Mutational analysis of an antibody Fv modelled against a Cx9C motif protein

The target was the mitochondrial Cx9C motif-containing protein 4 from Agaricales.

Target sequence, whose residues are cited without a chain label: MAQDFKDPPCQAQACDLQACLNKNTYKPEKCDQHLRNLYLCCQRMYQESSDGKVESTACPIPNVVERWLKDHGQLEPQSKK

Starting Fv, with the heavy chain (HC) and light chain (LC) each numbered sequentially: VH: QVQLQESGAEVMKPGASVKISCKATGYTFTNYSLEWVKQRPGHGLEWIGEIDLSDRIVYYNEKFKGKATFTADTSSNTAYMQLSSLTSEDSAVYYCARSSHKSDYWGQGTTLTVSS VL: DIELTQSPATLSVTPGDSVSLSCRASQSVMFFLHWYQQKSHESPRLLIKYAKLHLSGIPSRFSGSGSGTDFTLSINSVETEDFGMYFCQQVFSDPETFGGGTKLEIK

Predicted starting complex, target first:
């Protein structure tokens, strides 16, 4: 088991979502904002990459992130809060 | 009520092409992606790909590039998948489904039989 | 491609039994895994999304657990209507992939 010097990008958002999923098993809509927060973090990570080679074990690949955000395209970035 | 209605079963000869339709009702067609899934015994379920109906961008499983082509007609709320150069390997049930991240509604499936 | 291995291939039970169906991914998909039921001659029906989220209208006897590479669908007190095929699906990476399925059948 290898340990990085820091957590992968967006791991905090992934952990928040996992906690939400554990707490709200029968209320799936309560985790929508946490899903949105993770996908927005992953999108930002990919957009800020200069060579497009960045990745994180907390993030689906760019195509998956893009499709999800398009399907929920009226979502606001949560980083401003 | 959300409904995806696929076109009827097809019997085709090798080398032909077929176009399967998926008509959506009960929701705003362009707000969701549609995905296509192949099912046959011994090979389970295979994701063919997805079309984003807001901008018509398509995502194909590399395995089906050159085999499948996705299109849509937003005036009739209908998505299409064309399969070309048919072989017996293409005999399967083909489903359309609303958004892979929510695949919460599926068409009834279209059975394709390719035989000589 | 991320391979999903479901086990067992067939699970024979009596109504009232509780069962667990396994899905193992060849690499981590975190919690980006969905569970489907498919009865004979029907389309798949989404039961659980994101490993654990129970959809409205799905009986509470179904529950999901796991993350990363090891996932479980549990059915408490199987009812006769539960017999059929169960598939897992990962949506972490393209191509999306499905497990080979577990057939739940009456003993």

All structures and effects on binding described here came from computation rather than measurement.

LC Y50K, applied to the starting design, was predicted to yield a far looser binder. LC Tyr50 had rested against Leu21 and Leu35 and formed a hydrogen bond with Trp68. The mutant could not be placed reliably on the target, but a flexible, charged lysine was presumably a poor substitute for an aromatic ring on this hydrophobic surface. The starting design was retained.

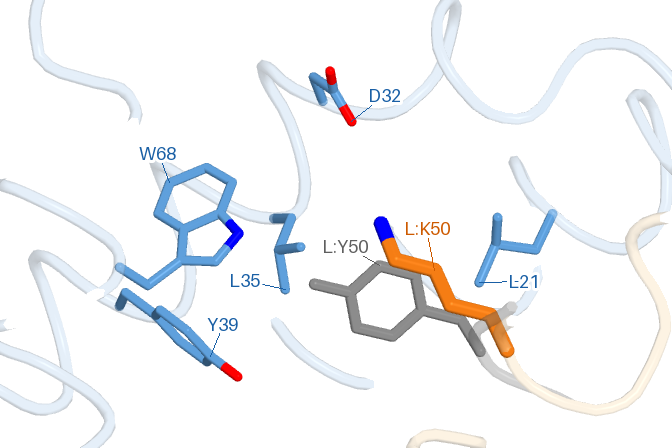
LC Y50K near Leu21, Leu35 and Trp68, with the old side chain in gray, the new one in orange and target residues in blue. Here and below, any dashes link polar atoms that lie close in one sampled model; only those that persist from model to model count as bonds in the text.

Relative to the starting design, HC I57K made the predicted interaction stronger. HC Ile57 had only grazed Lys70, whereas the lysine formed a salt bridge with Glu66. The gain probably came from pairing a nearby target charge at a position that had contributed little. This mutant became the current lead.

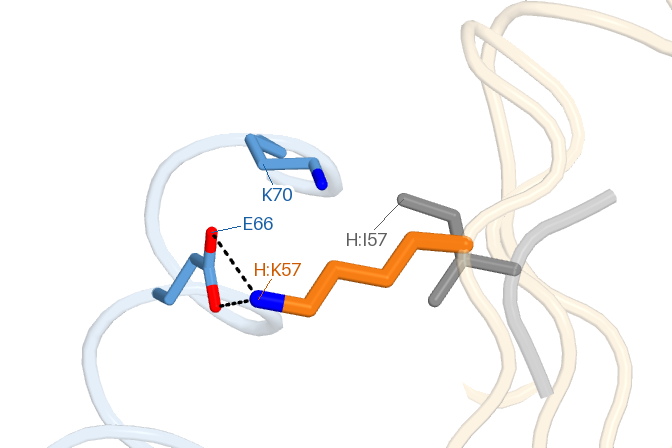
HC I57K with Glu66 and Lys70.

HC Y32M with LC L53K, within the binding region, strongly disfavored binding in the model. HC Met32 lost the tyrosine's hydrogen bond to Glu76. LC Lys53 kept the leucine's contacts with Leu21 and Pro28, gave up Thr25, and added a salt bridge to Asp32 and a hydrogen bond to the Pro28 backbone. LC Tyr50 also lost contact with Leu21. The new polar bonds may not have repaid the cost of placing a charge on a hydrophobic patch, although the two mutations were not separated. Neither was kept.

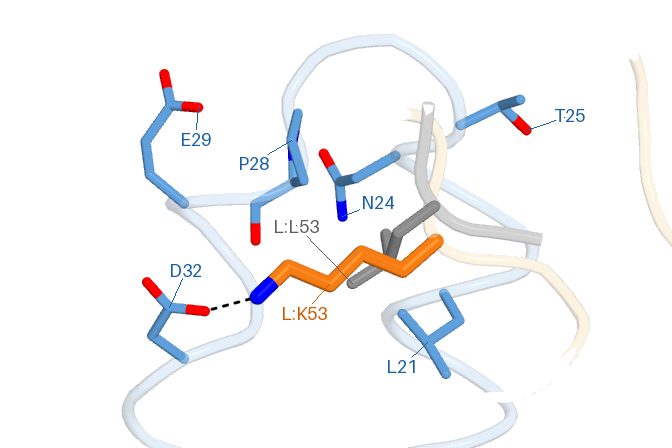
LC L53K with Leu21, Thr25, Pro28 and Asp32.

HC Y32H with LC D94S was predicted to weaken binding greatly. In the current lead, HC Tyr32 was hydrogen-bonded to Glu76, while LC Asp94 lay against Ile61 and formed a salt bridge with Arg67. No dependable complex was obtained for the mutant. Serine could not have replaced that charge pairing, but this result alone did not identify the responsible mutation, and the pair was discarded.

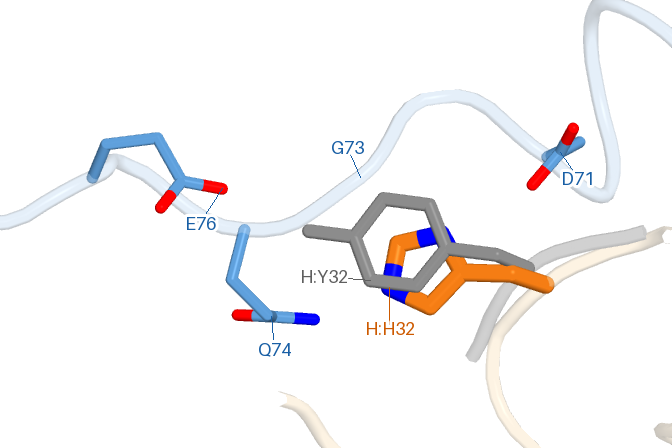
HC Y32H laid onto the earlier design's pose, with Asp71, Gly73, Gln74 and Glu76.

HC N31G with LC F31W, applied to the current lead, gave a much looser binder by prediction. HC Asn31 had been at the fringe of the interface, whereas LC Phe31 had fitted against Leu17, Gln18 and Leu21 of a target helix. The mutant's placement was too uncertain to interpret. The larger indole may have crowded that helix, or glycine may have loosened the HC loop. Both mutations were dropped.

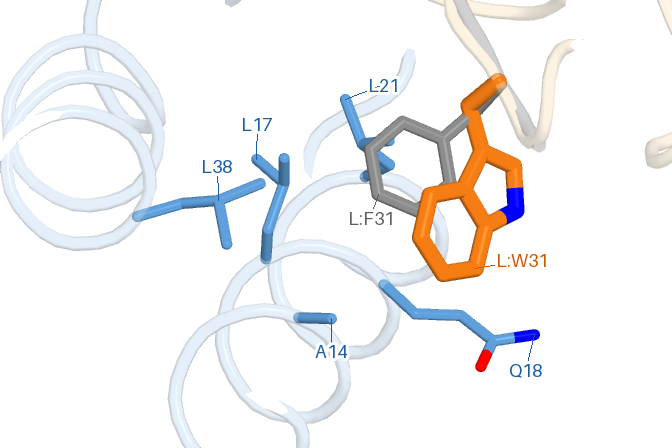
LC F31W with Ala14, Leu17, Gln18, Leu21 and Leu38.

Compared with the current lead, LC V91E with LC F92K strengthened the computed interaction. LC Glu91 made fuller contact with Val64 than valine had. LC Lys92 gave up the phenylalanine's packing against Cys59 and Pro60, but formed a hydrogen bond to the Cys59 backbone and preserved the main-chain bond with Ile61. The exposed backbone of this target loop may suit a polar partner, though contacts also shifted elsewhere and neither mutation could be credited alone. Both were carried forward.

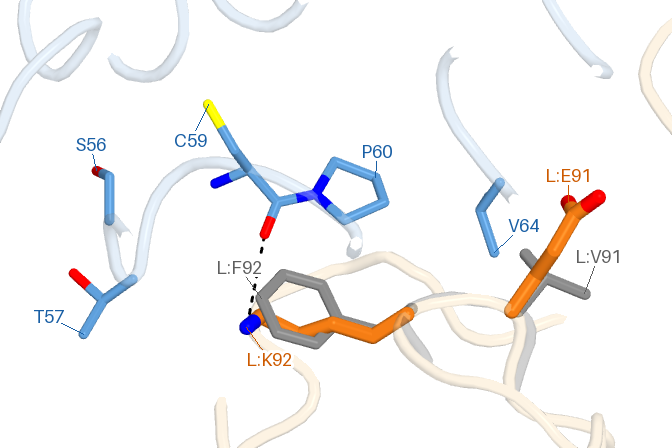
LC F92K and LC V91E with Cys59, Pro60 and Val64.

Within the HC loops, Y32H with D52S was predicted to favor binding. HC Tyr32, by then lying against Gly73, gave way to a histidine that only brushed Asp71. HC Ser52 lost the aspartate's salt bridge to Lys70, while HC Asp55 moved into closer contact with that lysine. These contacts did not readily explain the gain, although removing an acid from a region facing Asp71 may have eased repulsion. The double mutant became the current lead, and its tolerance of histidine cast suspicion on LC D94S in the earlier pairing.

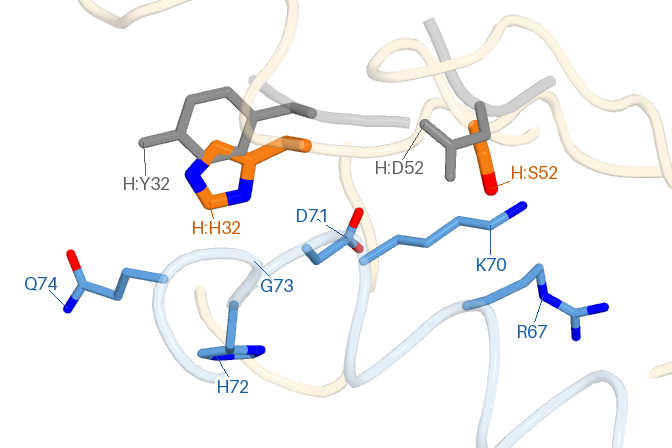
HC D52S and HC Y32H with Arg67, Lys70, Asp71 and Gly73.

LC D94N with LC E96L weakened predicted binding. Both acids had formed salt bridges with Arg67, and their neutral replacements contacted only Ile61. HC Trp47 also lost Arg67, and HC Ser33 lost its hydrogen bonds to Asp71, although HC His32 gained one. Removing the charges around the arginine thus appeared to disturb both chains, and the mutations were not retained.

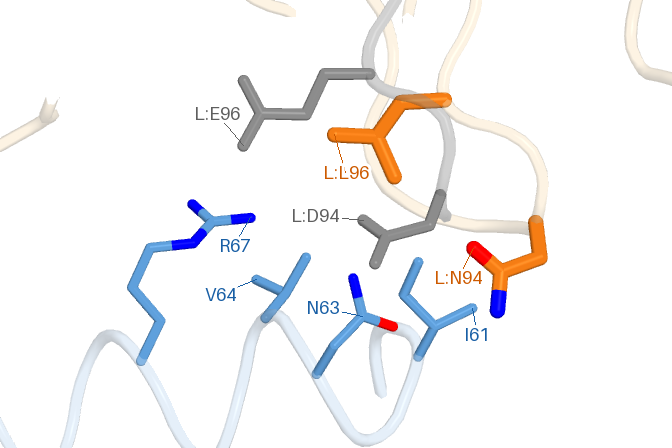
LC D94N and LC E96L with Ile61, Asn63, Val64 and Arg67.

HC K102Y, applied to the current lead, yielded a binder predicted to be about equivalent. The lysine had lain against His72, while the tyrosine contacted Glu29 and formed a hydrogen bond with Asp32. One set of peripheral contacts seemed to have been exchanged for another of similar value, so the lysine stayed.

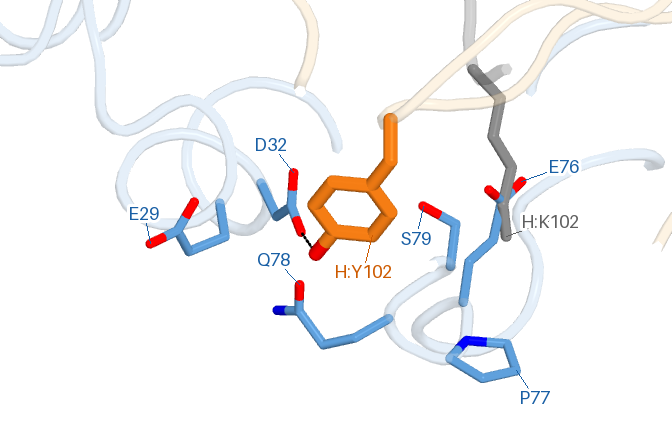
HC K102Y with Glu29, Asp32 and Glu76, the old binder laid onto the new pose.

Relative to the current lead, HC H101L with LC K52N left the modelled interaction neither stronger nor weaker. HC Leu101 kept the histidine's contact with Trp68 and also reached Asp32, Leu35 and His72. LC Asn52 preserved the hydrogen bond to Asn22, which evidently did not require a charge. The broader leucine contact brought no net benefit, perhaps because part of that surface was polar. The current lead was unchanged.

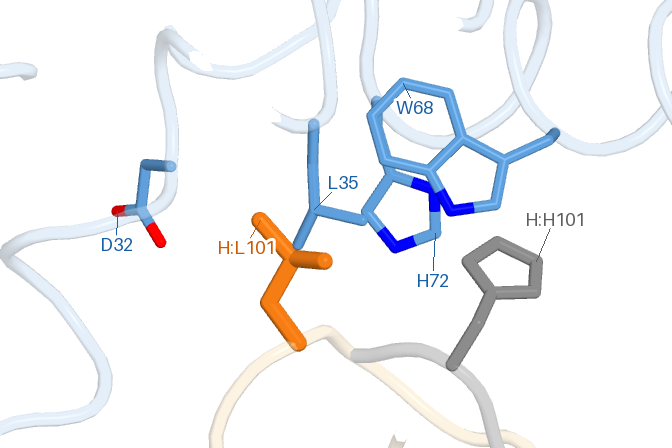
HC H101L with Asp32, Leu35, Trp68 and His72, the old binder laid onto the new pose.

HC S33G with HC S52R, both in the binding region, was computed to disfavor binding heavily. HC Gly33 kept the backbone hydrogen bond to Asp71 but lacked the one made by the serine side chain. HC Arg52 reached Lys70 and formed a salt bridge with Glu66, while HC Asp55 and HC Tyr59 each lost a contact with Lys70. Either the missing hydroxyl or a bulky cation beside Lys70 could have outweighed the new bridge. Both serines were kept.

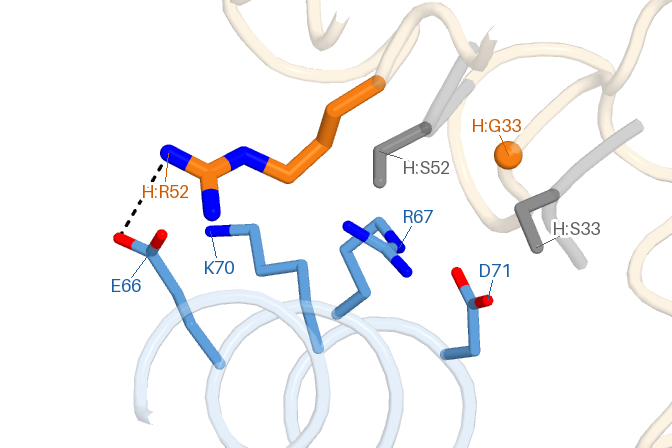
HC S52R and HC S33G with Glu66, Arg67, Lys70 and Asp71.

LC S93A with LC D94S markedly weakened binding in the prediction. LC position 93 made only marginal contact before and after. LC Ser94 remained against Ile61 but lost the salt bridge to Arg67. Although HC Glu35 now paired with the arginine, HC Trp47 lost it and HC Ser33 again released Asp71. This rearrangement resembled that seen with LC D94N and E96L, suggesting that the aspartate helped hold Arg67 in place. The mutant was set aside.

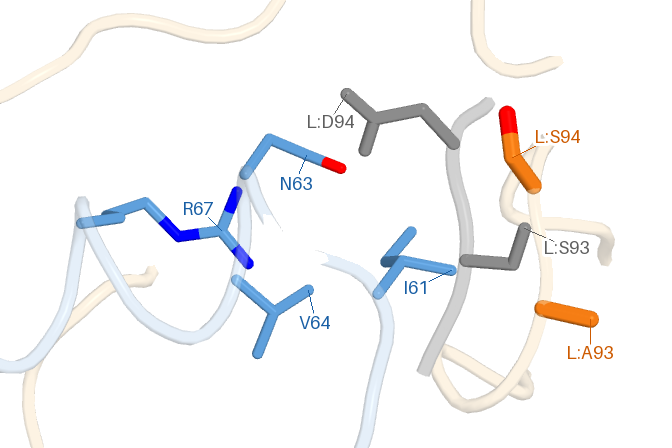
LC D94S and LC S93A with Ile61, Asn63, Val64 and Arg67.

HC N31S with LC S93A, applied to the current lead, gave a binder of comparable predicted strength. HC position 31 still only skirted Lys70 and Asp71, as LC position 93 did Ile61 and Val64. Neither mutation was adopted, but the tolerance of LC S93A pointed to LC D94S as the main cause of the preceding loss.

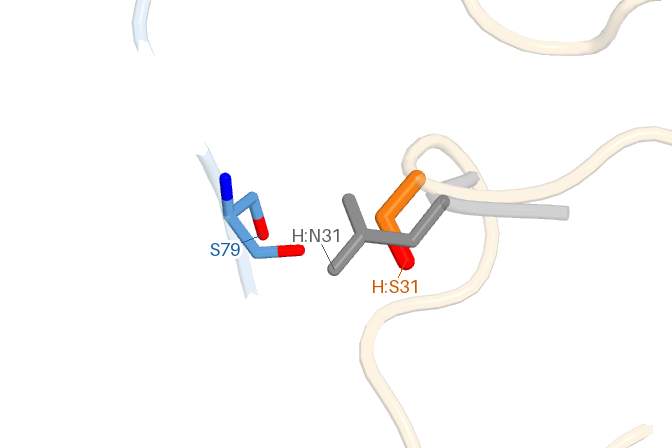
HC N31S with Ser79.

Against the current lead, LC F32T made the predicted interaction weaker. The phenylalanine had spanned Leu38 in a helix and Pro60 in a loop, whereas threonine made only slight contact with Tyr39. Nearby, LC Phe31 lost Ala14 and LC Tyr50 lost its hydrogen bond to Tyr39. The small polar side chain probably left a hydrophobic space unfilled, and LC Phe32 was retained.

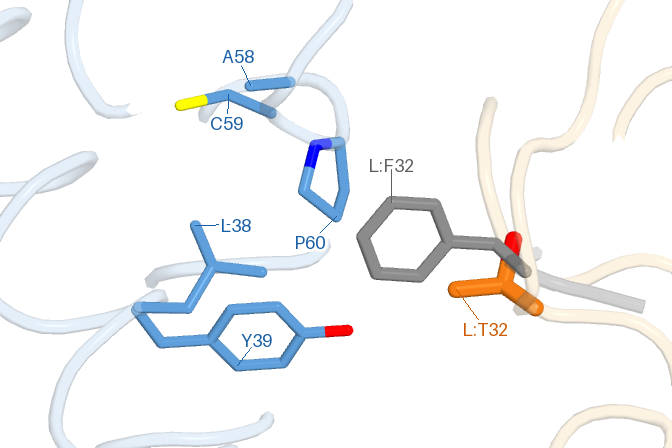
LC F32T with Leu38, Tyr39 and Pro60.

HC N31H had a neutral influence on modelled binding. Like asparagine, histidine made only glancing contact with Lys70 and Asp71, so its ring apparently found nothing to engage. It was not carried forward.

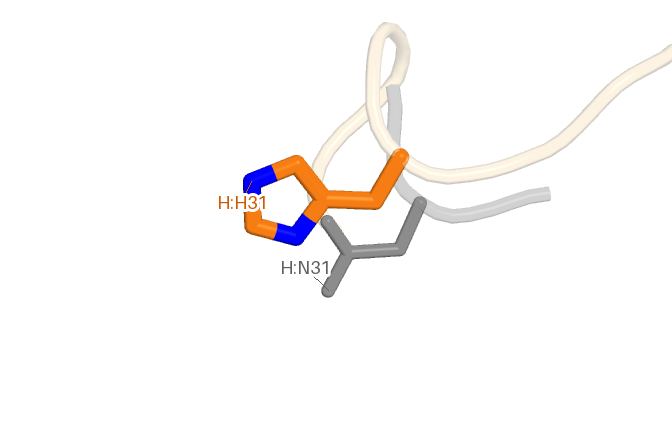
HC N31H, with no target residue near enough to be drawn.

HC N31L had no appreciable effect on predicted binding. Leucine brushed Gln74 as well as Lys70 and Asp71 but formed no substantial contact. With small, aromatic and aliphatic replacements all tolerated, this position appeared to lie outside the working interface, and the asparagine was left in place.

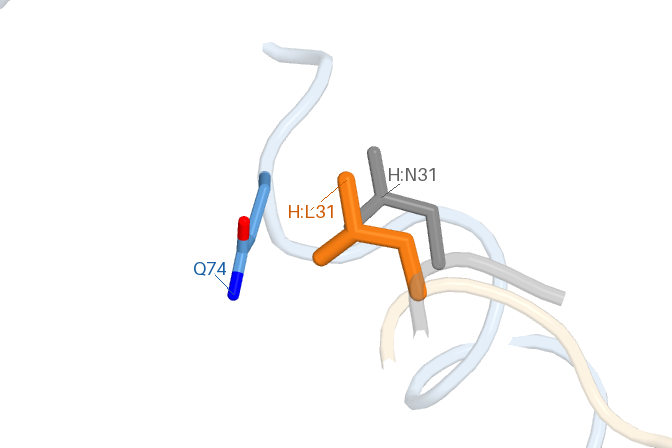
HC N31L with Gln74.

HC E50S with LC K52F, applied to the current lead, produced a binder expected to be about as tight. HC Ser50 lost the glutamate's salt bridge with Arg67, but also removed a negative charge close to Asp71. LC Phe52 traded the hydrogen bond to Asn22 for contact with Gln18 and Leu21. Gains and losses may have cancelled within or between the two sites. Neither mutation was kept.

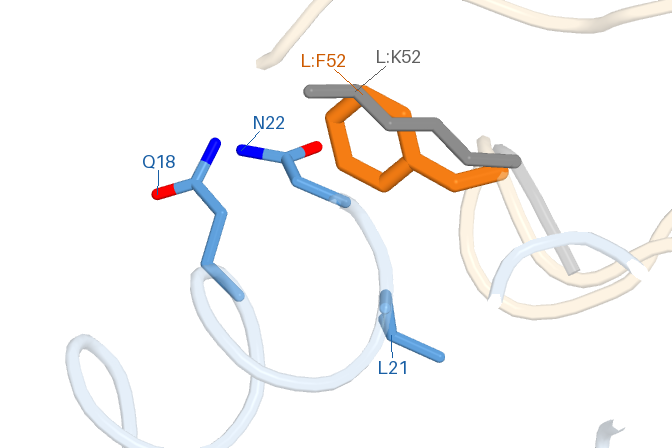
LC K52F with Gln18, Leu21 and Asn22.

Relative to the current lead, HC S54D with LC H54Q left the computed interaction essentially unchanged. HC Asp54 stayed at the margin of Lys70 without forming a salt bridge. LC Gln54 lost some packing against Thr25 but kept the contact with Tyr26 and the main-chain hydrogen bond to Thr25, which likely depended little on the side chain. The current lead was retained.

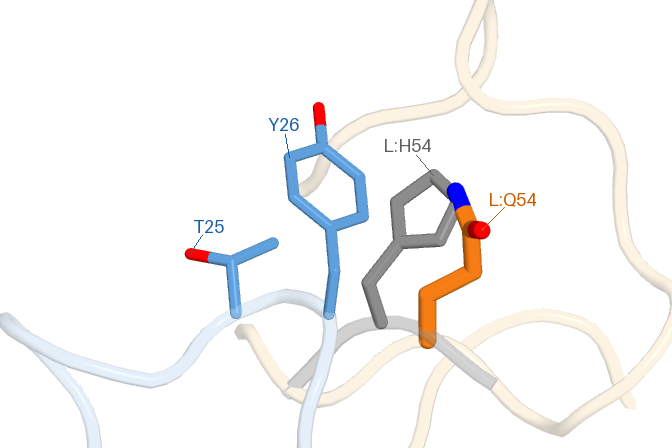
LC H54Q with Thr25 and Tyr26.

The best design overall therefore carried HC Y32H, D52S and I57K together with LC V91E and F92K. Its interface was modelled with confidence, and it was predicted to bind far better than the starting Fv.

Final sequence: VH: QVQLQESGAEVMKPGASVKISCKATGYTFTNHSLEWVKQRPGHGLEWIGEISLSDRKVYYNEKFKGKATFTADTSSNTAYMQLSSLTSEDSAVYYCARSSHKSDYWGQGTTLTVSS VL: DIELTQSPATLSVTPGDSVSLSCRASQSVMFFLHWYQQKSHESPRLLIKYAKLHLSGIPSRFSGSGSGTDFTLSINSVETEDFGMYFCQQEKSDPETFGGGTKLEIK

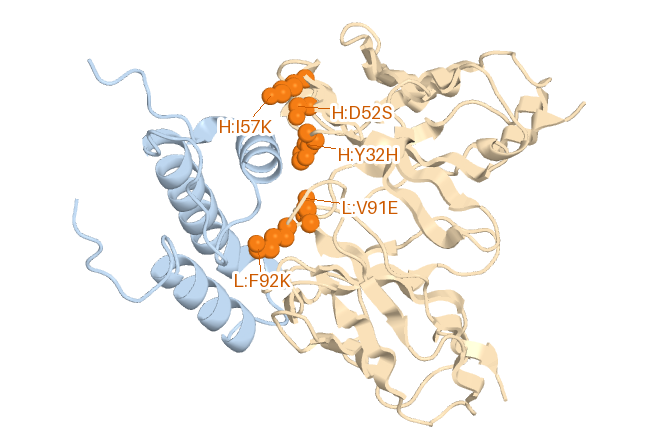
The whole final complex, with the target in pale blue, the binder in pale orange and side chains that differ from the start as orange spheres.

Taken together, the predictions favored a binder that met two different surfaces of the target. The hydrophobic face around Leu17, Leu21, Pro28, Leu35, Leu38 and Pro60 was best served by aromatic side chains at LC 31, 32 and 50 and leucine at LC 53. The charged helix carrying Glu66, Arg67, Lys70 and Asp71 called for complementary partners: lysine at HC 57, acids at LC 94, LC 96 and HC 55, and serine at HC 33, with HC Trp47 and HC Tyr59 lying against Arg67. The preferred design also had a small neutral residue at HC 52 and the LC Glu91 and Lys92 pair by the Cys59 to Val64 segment, though these were tested only in combination.

The predictions argued against lysine at LC 50, a small polar residue at LC 32 and, most consistently, loss of LC Asp94. Less certainly, they disfavored charge at LC 53, added bulk at LC 31 or HC 52, and glycine at HC 33. HC 31, 54, 101 and 102 and LC 52, 54 and 93 accepted substitutions without net gain, and a new salt bridge was no assurance of better predicted binding when established contacts were lost alongside it.